# Minibinder design against the Paracoccus FCD domain protein

The target is an FCD domain protein from Paracoccus.

Target sequence: MSPDPSRSTDPTALLDQFEALGEISALCATLAARRAPLAEMQALEDLVNRIEEADPHAFRQASLDLHDRICRLTKNAELGGLAAGLRTRLAPLWPVWPVGDDRRQRAMHEYRALAEAICDRDEDQAAIVMRGHLRALSREVLFTAGVCPTDLV

Starting binder sequence: NWRRRQRRFLRFLRRQLAREEAAPDPDSRSHRKARRFIRIALEAISREDDPDQLARKIAFTRRRLARYEAARAA

Computed backbone of the complex, before any changes:
Amino acid sequence: MSPDPSRSTDPTALLDQFEALGEISALCATLAARRAPLAEMQALEDLVNRIEEADPHAFRQASLDLHDRICRLTKNAELGGLAAGLRTRLAPLWPVWPVGDDRRQRAMHEYRALAEAICDRDEDQAAIVMRGHLRALSREVLFTAGVCPTDLV
Amino acid sequence: NWRRRQRRFLRFLRRQLAREEAAPDPDSRSHRKARRFIRIALEAISREDDPDQLARKIAFTRRRLARYEAARAA
Repeated sequence: MSPDPSRSTDPTALLDQFEALGEISALCATLAARRAPLAEMQALEDLVNRIEEADPHAFRQASLDLHDRICRLTKNAELGGLAAGLRTRLAPLWPVWPVGDDRRQRAMHEYRALAEAICDRDEDQAAIVMRGHLRALSREVLFTAGVCPTDLV
Repeated sequence: NWRRRQRRFLRFLRRQLAREEAAPDPDSRSHRKARRFIRIALEAISREDDPDQLARKIAFTRRRLARYEAARAA
């Protein structure tokens, strides 16, 4: 029932999980940019607009939903499953930011850049933005836990 | 008649594609991006048989084209 406490306090495990999520999600963004049909580009844009207006808890959930949608746009259930498994384990650590928080505003810029790259069929840019977003997120989560990712590598 | 709207918008997109191909630097990232999007829109819109979905696709396509134009003016 409870999460694995050793995983929650093990900085090496958290670093590995975020690194794996970052790389798999970047590949998901690449394939989403390659494969999203016009109607799904529109739906992605609409989702990003809704995230911007959400209260802090809804923002967190909508952010997770955005990642799920991008994984579905890959049309590869195996990749989607790997990313979803990691996100489910890391979801309790996903931050809740107040409206107006600089980190929330940065994430919103990243989400819009990601949607733009996917709509532009720009596979490399989609991967770069996704990887950078998750790298920044992981640094904040690990920093709050007293771990510096650079020191562990 | 929504089929007339569809045919008219496809003609507009073909004109926009020709403009992008005739640009002074047509191989720039900006013009390649626009041409790629216009081709995707042409295919999706030409195959659309639902008037409501057609209207949504037209509106989205116009917004994207406007963004490409605005980005060039900046």

All structures and binding effects described here are computer predictions, not measurements.

## Contacts with the target's acidic residues

Under the R29L mutation, interaction with the target is predicted to be about the same. In the starting binder, R29 on helix 2 forms a salt bridge with D122, in a loop of the target. Leucine has no charge to offer and finds no lasting contact. The bridge therefore seems to add little, as is common for charge pairs exposed to water. The starting binder remains the current lead.

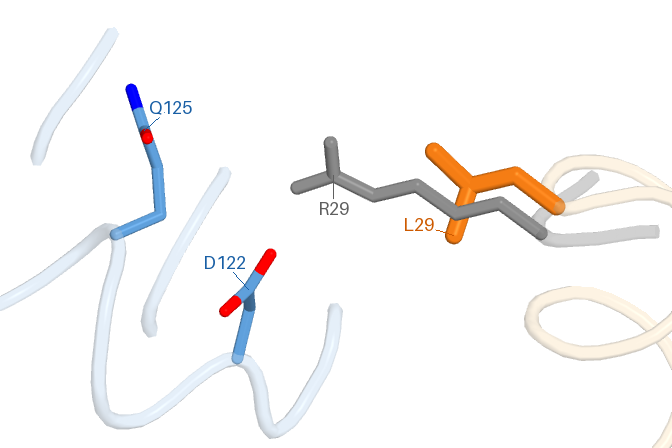
R29L near target D122 and Q125, with the old side chain in gray, the new one in orange and target residues in blue. Throughout, dashed lines are the polar contacts of just the one model drawn; some don't hold up in repeat predictions, and the text doesn't count them.

With F60I and R67P together, predicted binding goes down sharply. Both positions are on binder helix 3, where F60 lies against target L38, M41, Q42 and E45, and R67 forms salt bridges with target E45 and E116. The mutant cannot be placed reliably on the target, so its contacts are unknown. Isoleucine lacks the broad face of an aromatic ring, while proline removes a charge and tends to break helices. Either could be responsible, and neither is kept.

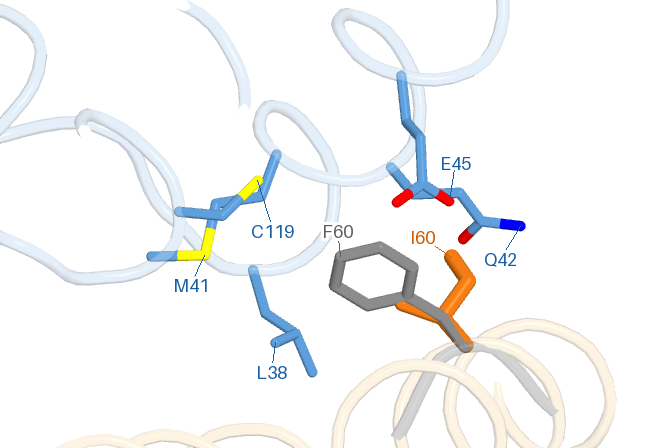
F60I, overlaid on the earlier pose, with target L38, M41, Q42, E45 and C119.

The modelled complex bearing R64N is likely much looser than with the current lead. Binder R64, on helix 3, pairs with the target's acidic E116 and D120. Asparagine is short and neutral, so it cannot replace these salt bridges, which plausibly explains why no dependable binding mode emerges. Arginine stays.

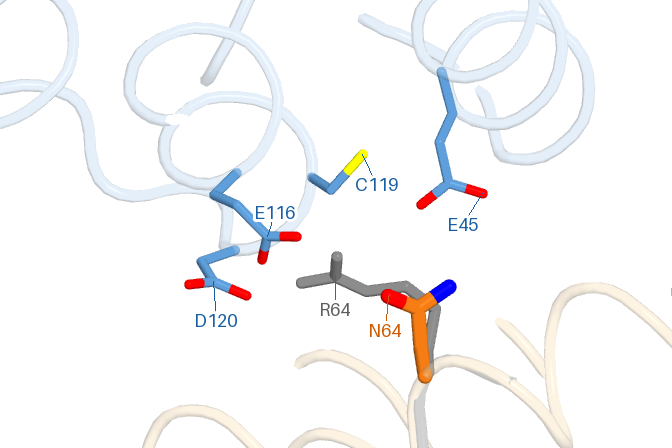
R64N, overlaid on the earlier pose, with target E45, E116, C119 and D120.

## The binder loop and helix 3

Under D27K, interaction with the target is predicted to be favoured. Position 27 lies in the binder loop before helix 2, and neither aspartate nor lysine holds a contact with the target, so the contacts do not explain the gain. Replacing a negative charge with a positive one may suit the acidic site at long range, or it may affect the loop itself. This design becomes the current lead.

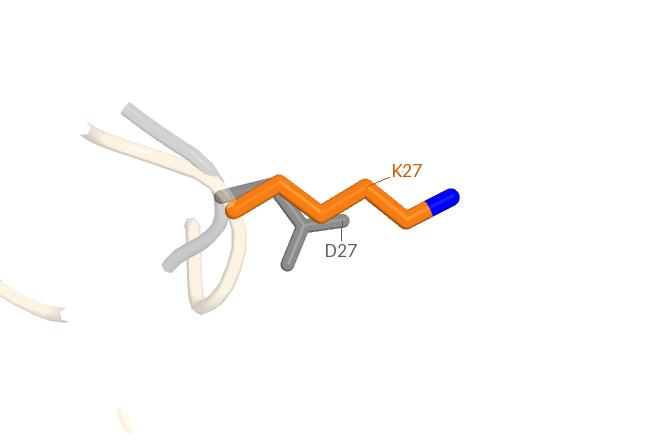
D27K, with no target residue near enough to show.

With R64Y, predicted binding drops steeply, and the binder has no well-defined position on the target. Tyrosine is large and can donate a hydrogen bond, but it lacks the charge that pairs arginine with target E116 and D120. Bulk and a polar tip are apparently not enough here, and the mutation is dropped.

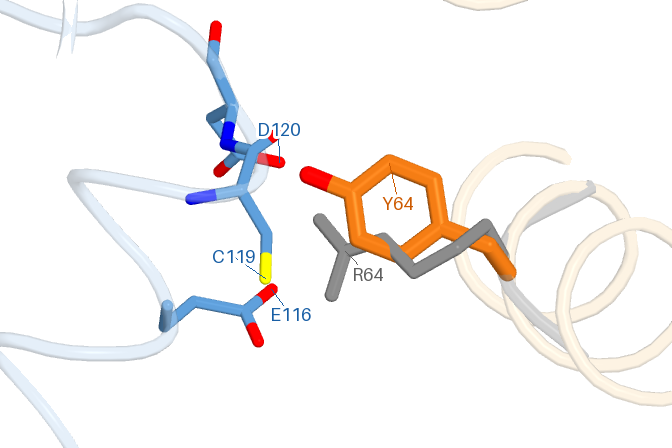
R64Y, overlaid on the earlier pose, with target E116, C119 and D120.

The modelled complex carrying R56D and R64A is likely far looser than with the current lead. Binder R56, on helix 3, only grazes target Q42, whereas R64 holds the bridges to E116 and D120. No trustworthy arrangement is found for the mutant. Losing R64 could be enough, given the single mutations there, but an added negative charge near an acidic surface may also contribute. The lead is unchanged.

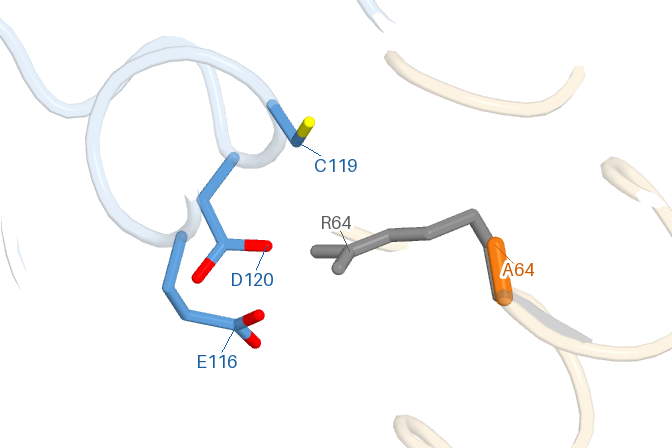
R64A, overlaid on the earlier pose, with target E116, C119 and D120.

Under R64N, this time in the binder that carries K27, the predicted interaction is strongly disfavoured. Asparagine again cannot form salt bridges with target E116 and D120, and the placement of the binder is again uncertain. Whatever the loop lysine provides, it does not seem to make up for the missing arginine, so R64 is retained.

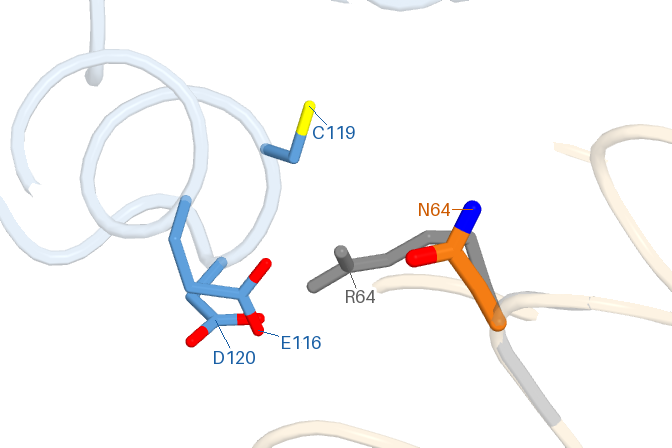
R64N in the K27 binder, overlaid on the earlier pose, with target E116, C119 and D120.

## The faces of helices 2 and 3

With A41V, predicted binding falls a long way. Binder A41, on helix 2, just brushes target L38, and the valine mutant yields no reliable complex. A light contact does not necessarily mean there is space to fill. Valine branches close to the backbone and is less comfortable in a helix than alanine, so it may crowd L38 or disturb the binder's own packing. Alanine stays.

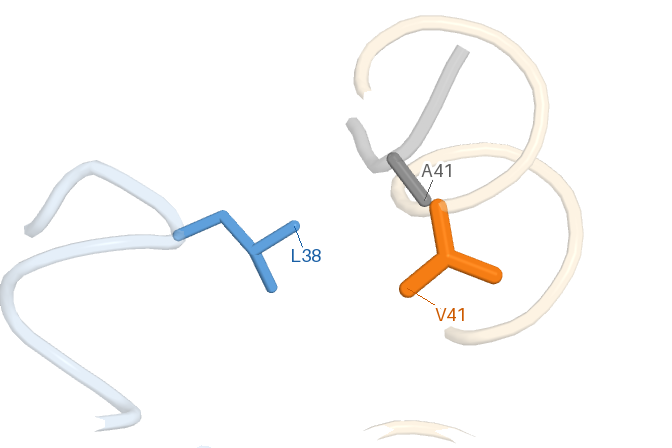
A41V beside target L38.

The modelled complex bearing K33Q and R64Y is likely much weaker than with the current lead. Binder K33, on helix 2, rests against target D120 and forms a salt bridge with it, while R64 reaches the same aspartate from helix 3. The mutations remove both charges, and the binder no longer docks convincingly. Since R64Y alone already has a large effect, this design says little about K33 itself. It is set aside.

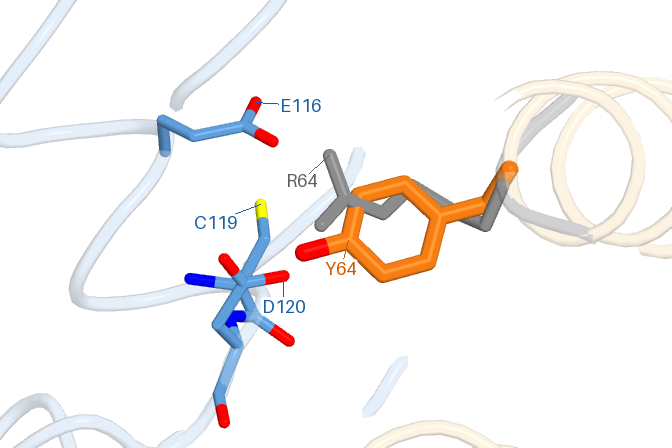
R64Y from the double mutant, overlaid on the earlier pose, with target E116, C119 and D120.

Under A44V, the predicted interaction is heavily disfavoured. The methyl group of binder A44, on helix 2, already sits against target L38. With valine there is no credible model of the complex to inspect, but a reasonable inference is that the extra bulk stops the helix from settling against the leucine. The mutation is not carried forward.

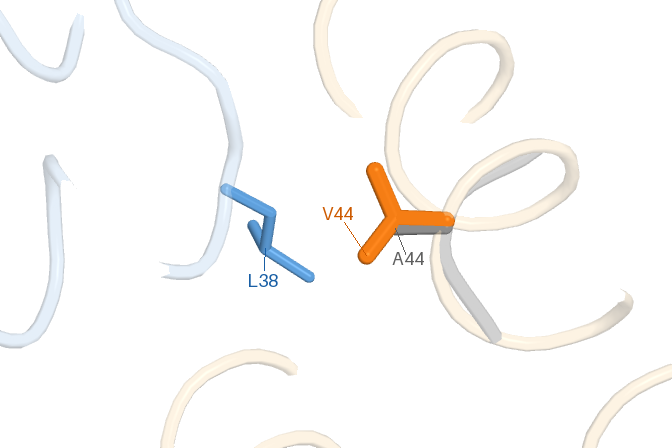
A44V, overlaid on the earlier pose, with target L38.

With R29P and F60L, predicted binding goes down by a wide margin, leaving the binder's position unresolved. Losing the R29 bridge to target D122 made little difference with leucine, but proline may also distort the start of helix 2. At position 60, leucine stays hydrophobic yet may not cover target L38, M41, Q42 and E45 as the ring does. Both F60 replacements come paired with a proline, so the ring's own contribution remains unseparated. The current lead stands.

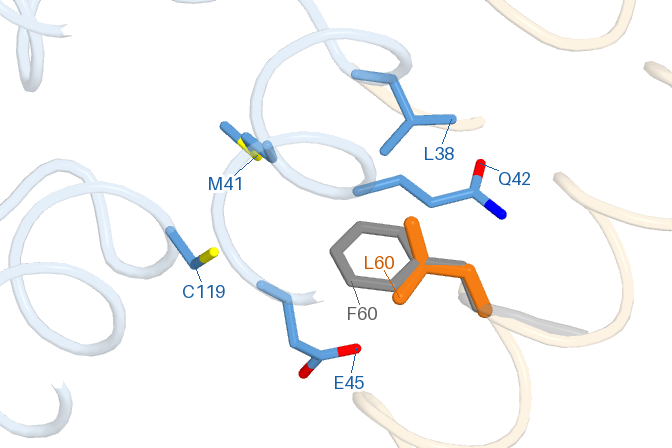
F60L, overlaid on the earlier pose, with target L38, M41, Q42, E45 and C119.

The modelled complex with F37V and R56H is likely far looser than with the current lead. Binder F37, on helix 2, covers the hydrophobic target residues L38 and M41, while R56 has only a glancing contact with Q42. The mutant settles into no clear binding mode. Shrinking the ring to valine could leave a gap and seems the likelier cause, although neither mutation is tested alone. Both are discarded.

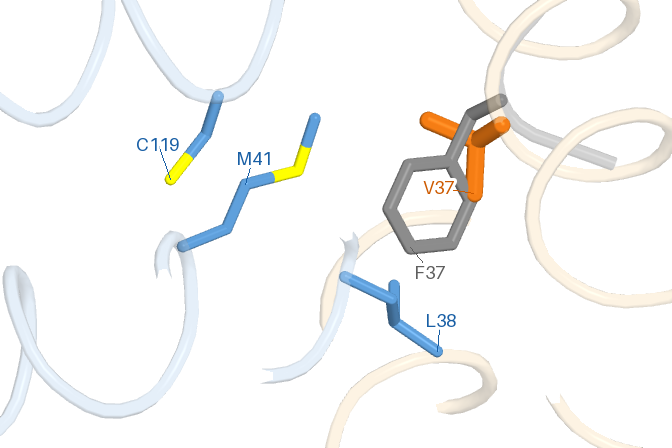
F37V, overlaid on the earlier pose, with target L38, M41 and C119.

Under R63F, the predicted interaction is greatly weakened. Binder R63, on helix 3, forms a salt bridge with target E45, and with phenylalanine the model cannot locate the binder with any certainty. A nonpolar ring is a poor partner for a carboxylate and may shield it from water without balancing its charge. Unlike the bridge from R29, this one appears to matter, and R63 stays.

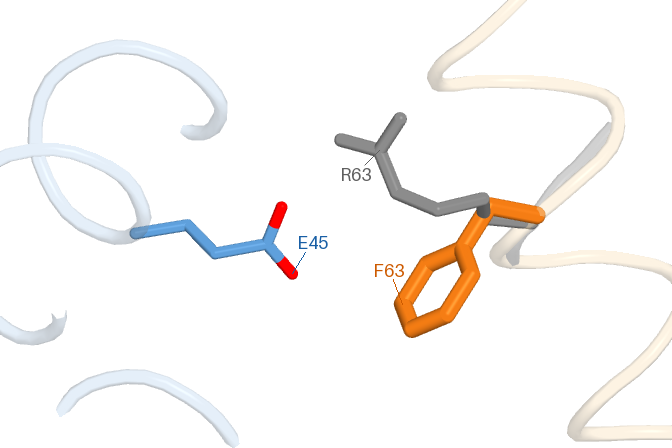
R63F, overlaid on the earlier pose, with target E45.

## Around target L38 and along helix 2

With I40V and K57L, predicted binding goes up. On binder helix 2, I40 touches target L38 and R121, and the smaller valine keeps only the L38 contact. On helix 3, K57 lies against L38, and leucine retains that contact while also reaching target A39. Binder A41 and I45 now press against L38 as well. A trimmed side chain and a hydrophobic replacement for lysine may let the helices close more snugly around this target leucine, though the gain cannot be assigned to either mutation. The design becomes the current lead.

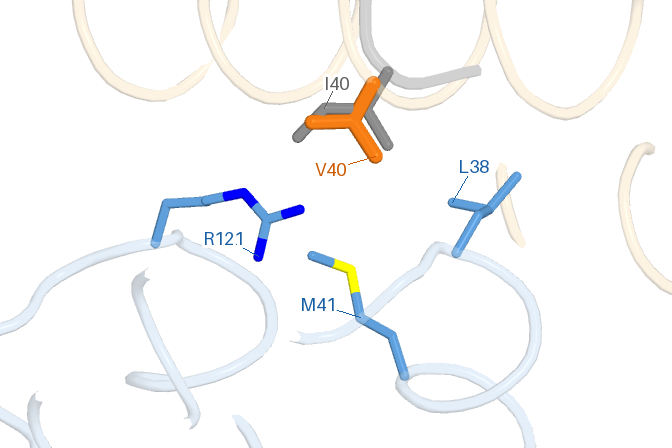
I40V with target L38, M41 and R121.

The modelled complex bearing A44G is likely tighter than with the current lead. Binder A44 leans on target L38, whereas glycine hardly meets it, and binder V40 gains a contact with target M41. Glycine usually costs helix stability, but here removing the methyl group may let helix 2 sit closer. That reading also fits the large predicted loss with A44V, since both suggest there is very little room. G44 joins the current lead.

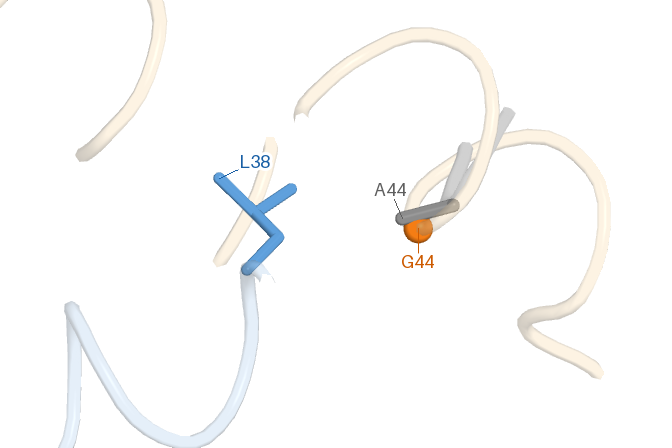
A44G beside target L38.

Under R32Q, interaction with the target is predicted to be essentially unaffected. Binder position 32 is on helix 2, but neither arginine nor glutamine maintains a contact with the target. Losing this charge makes little difference, so the result with D27K should not be read as a general rule about net charge. The lead keeps R32.

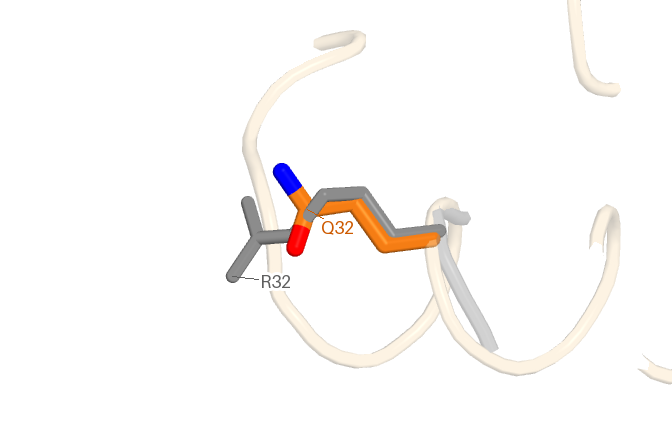
R32Q, with no target residue near enough to show.

## The resulting interface

The best design overall carries D27K, I40V, A44G and K57L. It is predicted to bind far better than the starting binder, and its interface is modelled with confidence.

Final binder sequence: NWRRRQRRFLRFLRRQLAREEAAPDPKSRSHRKARRFIRVALEGISREDDPDQLARLIAFTRRRLARYEAARAA

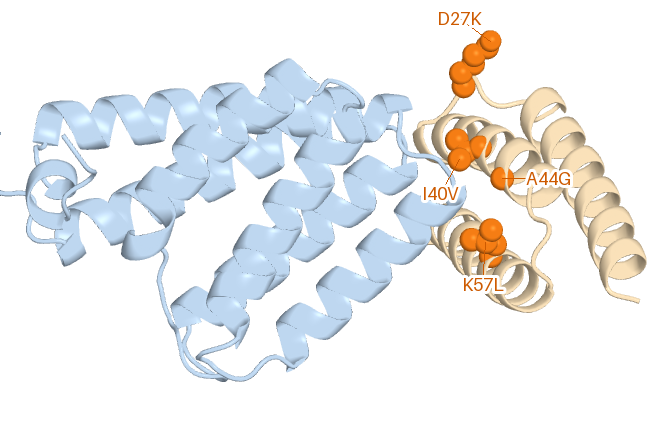
The whole final complex, with the target in pale blue, the binder in pale orange and the side chains that differ from the start as orange spheres.

## What the target wants from a binder

The predictions favour a close hydrophobic fit around target L38 and M41. Binder F37, V40 and F60 contact both residues, while A41, I45 and L57 complete the enclosure of L38. The best design keeps aromatic rings at 37 and 60, although these are only ever replaced alongside other mutations, and it pairs valine at 40 with leucine at 57. Small residues are preferred where helix 2 passes L38, with alanine at 41 and glycine at 44.

Beside this patch, the predictions favour long, positively charged side chains facing the target's acids. The clearest cases are binder R64, against E116 and D120, and R63, against E45. In the final model, R67 also pairs with E116, K33 pairs with D120, Y68 hydrogen bonds to D120, and R36 lies against R121, though none of these is tested alone. Lysine is preferred to aspartate at loop position 27, while leucine at 29 and glutamine at 32 are each tolerated.

The changes to avoid, on these predictions, are neutral replacements for R63 or R64 and added bulk at 41 or 44. Smaller side chains at 37 or 60 and prolines in the contacting helices also look risky, though the evidence for them comes only from double mutants.